A nanobody against an Aquiflexum helix-turn-helix protein

The starting design is a nanobody of 120 residues that lies with its CDR3 loop along a strand of its target, a helix-turn-helix domain-containing protein from Aquiflexum.

Target sequence: MEQEHVDLKSKQMKVGPIDGFIRSIRNDPRICISHIGLFTVLYHQQLEYGGQAPFPISRDEIMEAAKISSTATYFKILNQLADYGYIRYMPTYNRMKNSKVQII

Starting nanobody: QVQLQESGGGLVQAGGSLRLSCAASGSTFIPHFMDWDRQAPGKQRELVATINRYGNTYYADSVKGRFTISRDNAKNTVYLQMNSLKPEDTAVYYCNAVHIDRGGFWNFYWGQGTQVTVSS

Numbering runs sequentially along each chain and follows no antibody scheme. All structures and outcomes here come from computation, with nothing measured in the laboratory.

The binder's Trp106, Phe108 and Trp110 form backbone hydrogen bonds with the target's Val15, Met13 and Lys11, while Trp106 and Phe108 also rest against the helix around target Gly20. Binder Asp101 makes a salt bridge with target Lys14. CDR1 meets the target's Gly85, Tyr86 and Ile104, and CDR2 reaches its Pro29, Arg30 and Asp83. Each mutant is made from, and compared with, the template: the best design so far.

1. Q: What do Phe33Arg and Phe105Trp do to the starting design? A: The mutant ranks better and becomes the template. In CDR1, Phe33 lies against target Gly85 and Tyr86, whereas Arg33 hydrogen-bonds to Tyr86 and the backbone of Ser24. In CDR3, Trp105 gives up the phenylalanine's contact with target Glu2 and covers Lys14, Val15 and Gly16. Binder Phe108 also reaches target Ser24. Both new polar bonds and a broader ring may help.

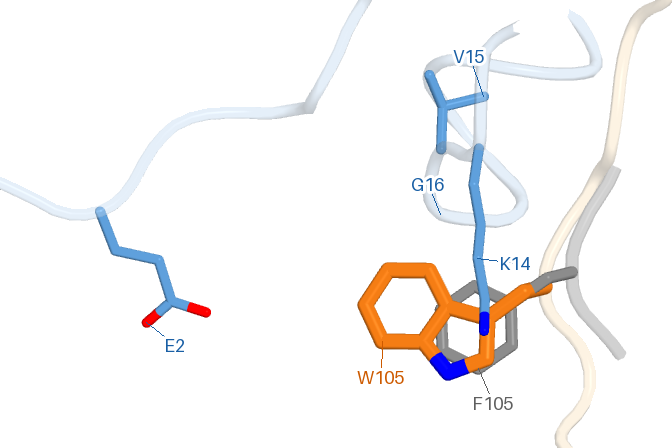
Phe105Trp near target Glu2, Lys14, Val15 and Gly16, with the old side chain gray, the new one orange and the target's residues blue. In every panel, a dashed line is a polar contact in that particular model; the discussion ignores those that don't recur across predictions.

2. Q: How does Asn56His with Trp106Leu fare? A: It ranks far worse, and the model cannot place it reliably. The template's Asn56, in CDR2, only grazes target Ala82 and Asp83, but Trp106 spreads across target Pro17, Gly20, Phe21, Ser24, Phe39 and Ile104. Leucine probably leaves much of that largely nonpolar surface uncovered.

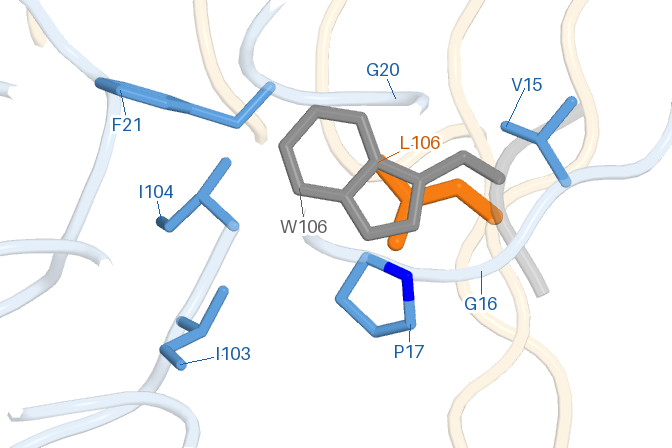
Trp106Leu beside target Val15, Pro17, Gly20 and Phe21.

3. Q: What follows from Tyr58Val and Gly104Ala? A: This is a poorer predicted binder. In CDR2, Tyr58 covers target Pro29 and Arg30, while the shorter valine keeps only Arg30. Binder Arg33 also loses its hydrogen bond to target Tyr86. In CDR3, alanine brushes target Pro17 just as glycine does, so the visible losses lie elsewhere.

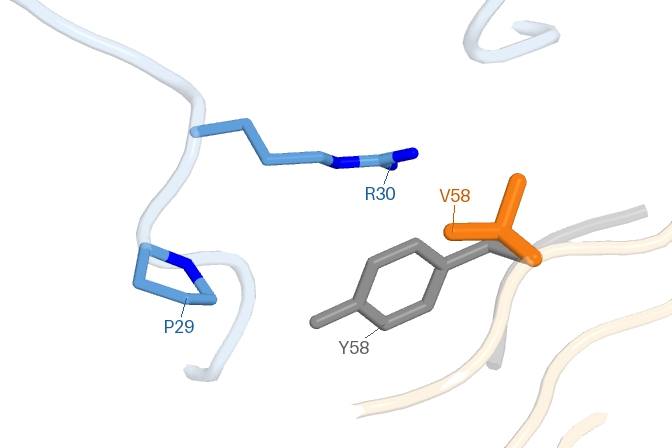
Tyr58Val with target Pro29 and Arg30.

4. Q: And Gly104Gln with Phe108Tyr? A: The mutant is much less likely to bind, by the model, which finds no convincing arrangement. The template's Phe108 nestles among target Met13, Val15, Gly20, Arg23 and Ser24, where an added hydroxyl may lack room or a partner. Replacing the flexible Gly104 could also strain CDR3.

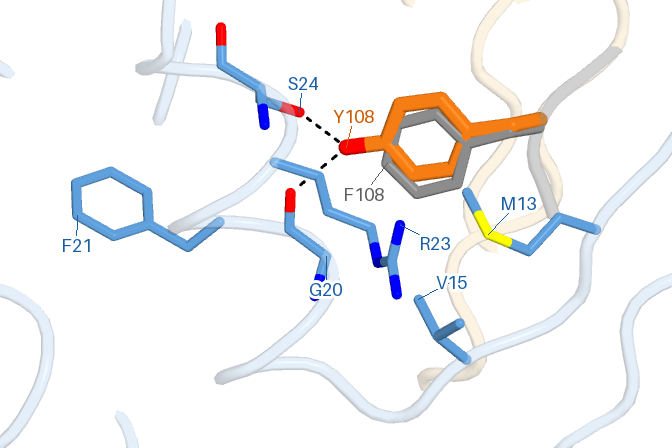
Phe108Tyr among target Met13, Val15, Gly20, Arg23 and Ser24.

5. Q: Where do Arg33Tyr and Trp106Val leave the design? A: It ranks far worse, with its placement uncertain. The edits remove the arginine that bonds to target Ser24 and Tyr86 and shrink the side chain lying over target Pro17, Gly20 and Phe21. Valine seems too small for that patch, though either edit could contribute.

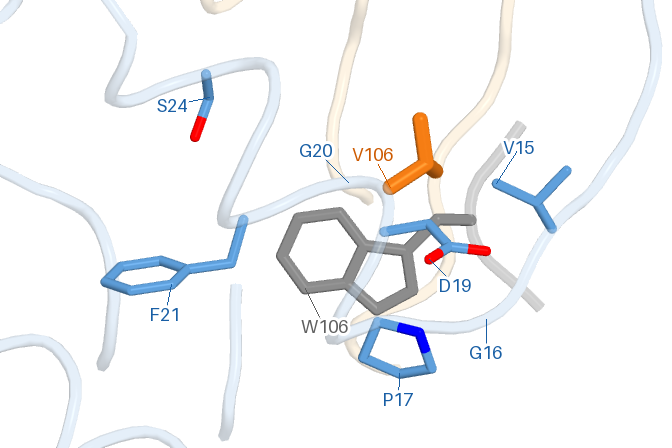
Trp106Val near target Val15, Pro17, Gly20 and Phe21.

6. Q: What is the effect of Ile100Ala and Tyr109Arg, both in CDR3? A: The ranking is about the same, so the template stays. Ala100 still touches target Ile104. Arg109 only skims target Lys11 and Gln12, where tyrosine rests against Gln12. Binder Leu47 and Trp106 pick up target Asp28 and Ile103 respectively, while binder Asn107 loses target Lys14. Neither original side chain appears essential.

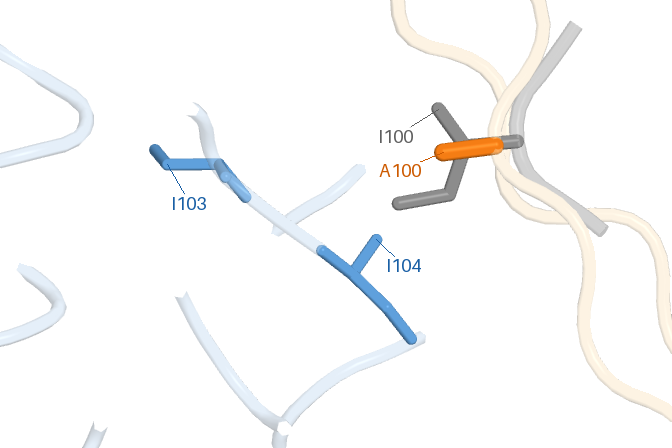
Ile100Ala next to target Ile103 and Ile104.

7. Q: How do Tyr58Asp and Trp106Met compare with the template? A: They give a much poorer predicted binder with no dependable docking position. Aspartate might pair with target Arg30, but offers little to cover Pro29. Methionine is hydrophobic, yet lacks the broad, rigid face that tryptophan presents to the target's helix.

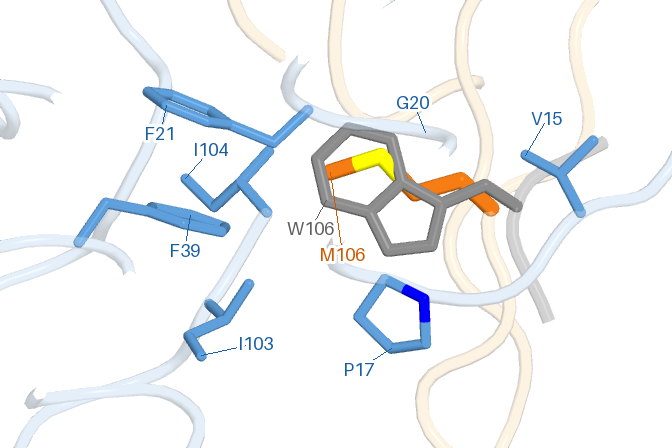
Trp106Met with target Pro17, Gly20, Phe21 and Phe39.

8. Q: What about Tyr58Gln with Trp106Pro? A: This mutant ranks far worse, and how it would sit is unresolved. Both aromatic rings are gone. Proline also lacks a backbone NH and restricts the chain, which could upset the pairing between binder position 106 and target Val15.

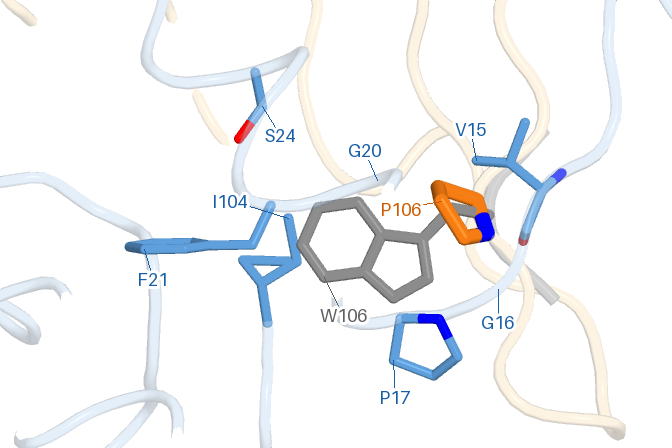
Trp106Pro, laid onto the earlier design's pose, near target Val15, Pro17, Gly20 and Phe21.

9. Q: What happens with Asn56Lys and Gly104Arg? A: By the model, the mutant is less likely to bind. Lys56 makes fuller contact with target Asp83, while Arg104 merely brushes target Val15, Gly16 and Pro17. The salt bridge from binder Asp101 to target Lys14 disappears. A side chain at binder position 104 may disturb the loop, though the lysine's role is not separated.

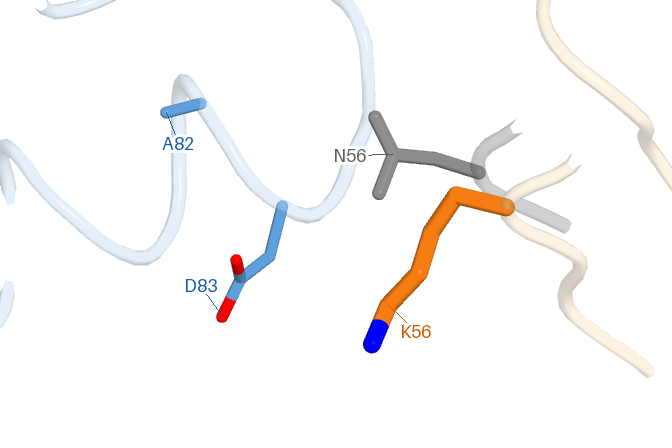
Asn56Lys beside target Ala82 and Asp83.

10. Q: How does the design respond to Arg33Gly and Tyr58Asp? A: It ranks far worse and has no trustworthy modelled fit. Glycine cannot reach target Ser24 and Tyr86 as arginine does, and aspartate replaces the ring over target Pro29 and Arg30. Since Trp106 is intact, that residue alone seems insufficient to hold the complex.

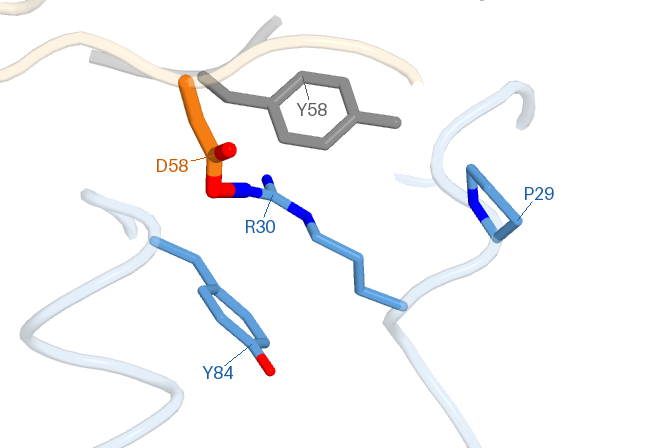
Tyr58Asp near target Pro29, Arg30 and Tyr84.

11. Q: What comes of Tyr58Met and Tyr109Lys? A: The result is a far poorer predicted binder, which the model cannot seat with confidence. The rings against target Pro29, Arg30 and Gln12 give way to flexible chains. Mutant 6 tolerates a positive charge at binder position 109, so suspicion leans toward the loss of Tyr58.

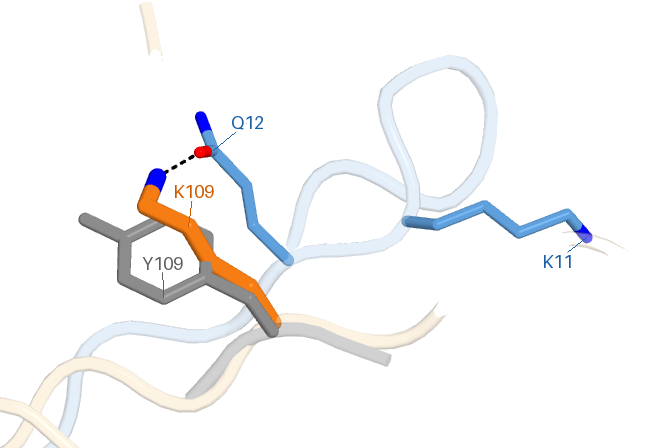
Tyr109Lys alongside target Lys11 and Gln12.

12. Q: How does Ile100Lys with Tyr109Arg turn out? A: It ranks far worse, without a reliable placement. It differs from mutant 6 only in having lysine instead of alanine at position 100, which singles out the lysine. A long, charged side chain probably suits the nonpolar surroundings of target Ile104 badly.

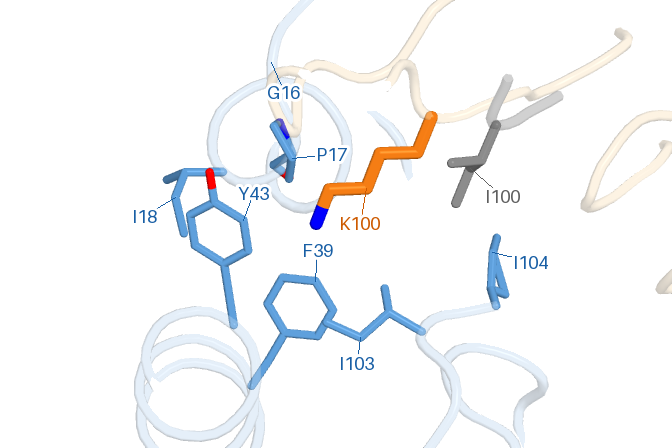
Ile100Lys, laid onto the earlier design's pose, near target Phe39, Ile103 and Ile104.

13. Q: What do Asn107Ile and Phe108Tyr bring? A: The model finds this mutant much less likely to bind and leaves its position in doubt. The template's Asn107 lies against target Lys14, and isoleucine removes its polar group. Tyr108 recurs from mutant 4, again suggesting an unwelcome hydroxyl near target Met13 and Val15, although it is never tested alone.

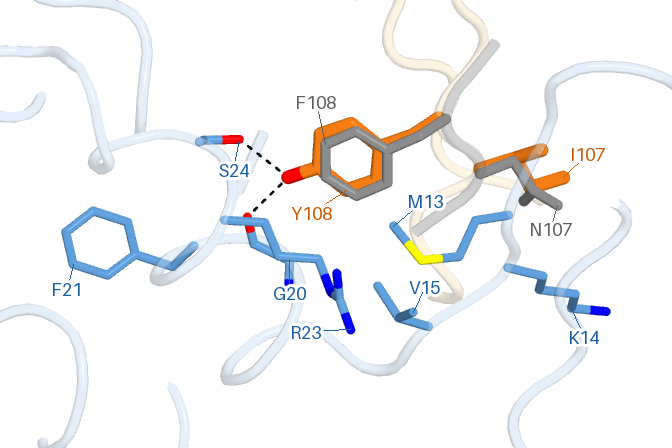
Phe108Tyr and Asn107Ile with target Met13, Lys14, Val15 and Arg23.

14. Q: What difference do Arg33Trp and Tyr54Gln make? A: The mutant ranks about level with the template, which is kept. Trp33 lies against target Ser24 and Tyr86 without arginine's hydrogen bonds. In CDR2, Gln54 gives up tyrosine's contact with target Arg88 and finds no lasting replacement. A large ring at position 33 can apparently stand in for those bonds.

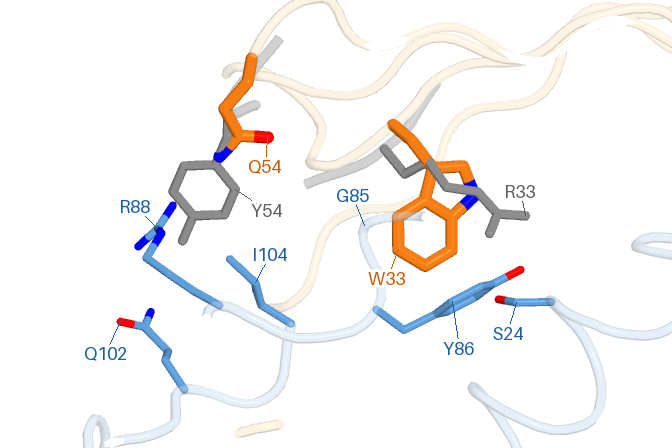
Arg33Trp and Tyr54Gln near target Ser24, Tyr86 and Arg88.

15. Q: What is the outcome of Val98Tyr and Arg102Ser, both in CDR3? A: The mutant is a far better predicted binder and becomes the template. Val98 has no lasting target contact, but Tyr98 reaches target Ser24 and Ile104 and hydrogen-bonds to the latter's backbone. Position 102 makes no stable contact before or after. Binder Tyr54 and Asn56 gain target Ile104 and Gly85 respectively, while Trp106 loses target Phe39 and Phe108 loses target Ser24. Tyrosine filling a gap is the likelier explanation, though the serine may help indirectly.

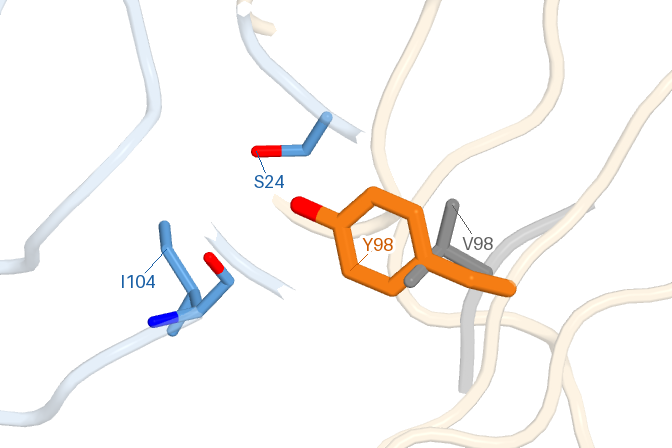
Val98Tyr with target Ser24 and Ile104.

16. Q: How do Asn52Gln and Trp106Leu affect this template? A: The mutant ranks far worse, and no credible arrangement emerges. In CDR2, Asn52 hydrogen-bonds to the backbone of target Gly85, a bond the longer glutamine may miss. Leucine again replaces the ring over target Pro17, Gly20 and Phe21, and Tyr98 does not rescue the combination.

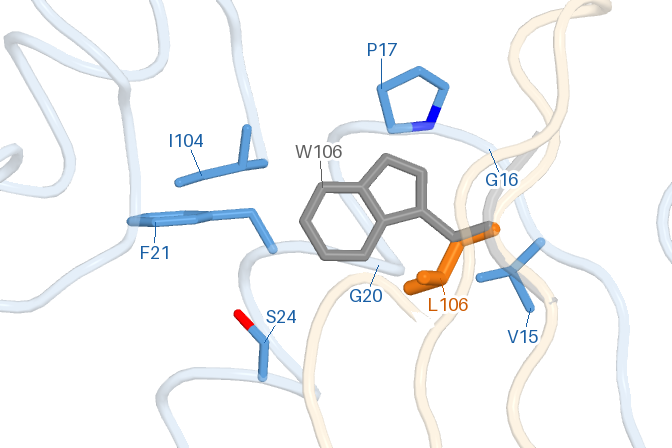
Trp106Leu, laid onto the earlier design's pose, beside target Val15, Pro17, Gly20 and Phe21.

The best design overall is mutant 15, carrying Phe33Arg, Val98Tyr, Arg102Ser and Phe105Trp. It ranks far better than the start, and its predicted interface is moderately confident.

Final nanobody: QVQLQESGGGLVQAGGSLRLSCAASGSTFIPHRMDWDRQAPGKQRELVATINRYGNTYYADSVKGRFTISRDNAKNTVYLQMNSLKPEDTAVYYCNAYHIDSGGWWNFYWGQGTQVTVSS

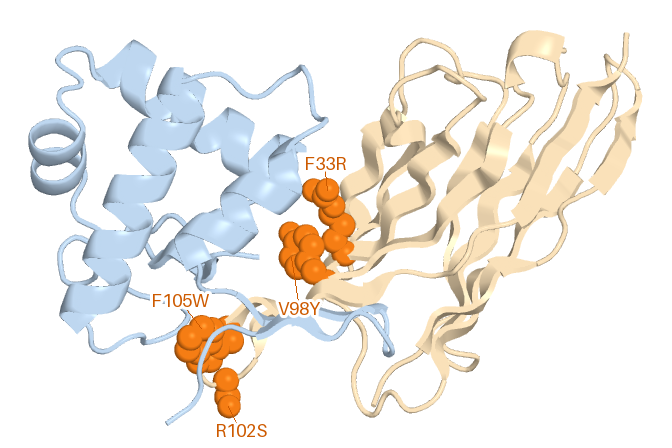
The whole final complex, with the target pale blue, the binder pale orange and the side chains that differ from the start as orange spheres.

Against this target, the predictions favor a binder whose backbone pairs with the target strand from Lys11 to Val15, with Trp106 and Phe108 facing the adjoining helix and Asp101 meeting target Lys14. Around that core they favor Tyr98 reaching target Ile104, Tyr58 over target Pro29 and Arg30, Trp105 along the strand, and a large residue, arginine or tryptophan, at binder position 33. Binder position 100 suits a nonpolar side chain, even a small one, and the evidence against lysine there is the cleanest. The predictions also discourage shrinking Trp106, replacing Tyr58 or Gly104, and adding a hydroxyl to Phe108, though each of those edits is seen only alongside another.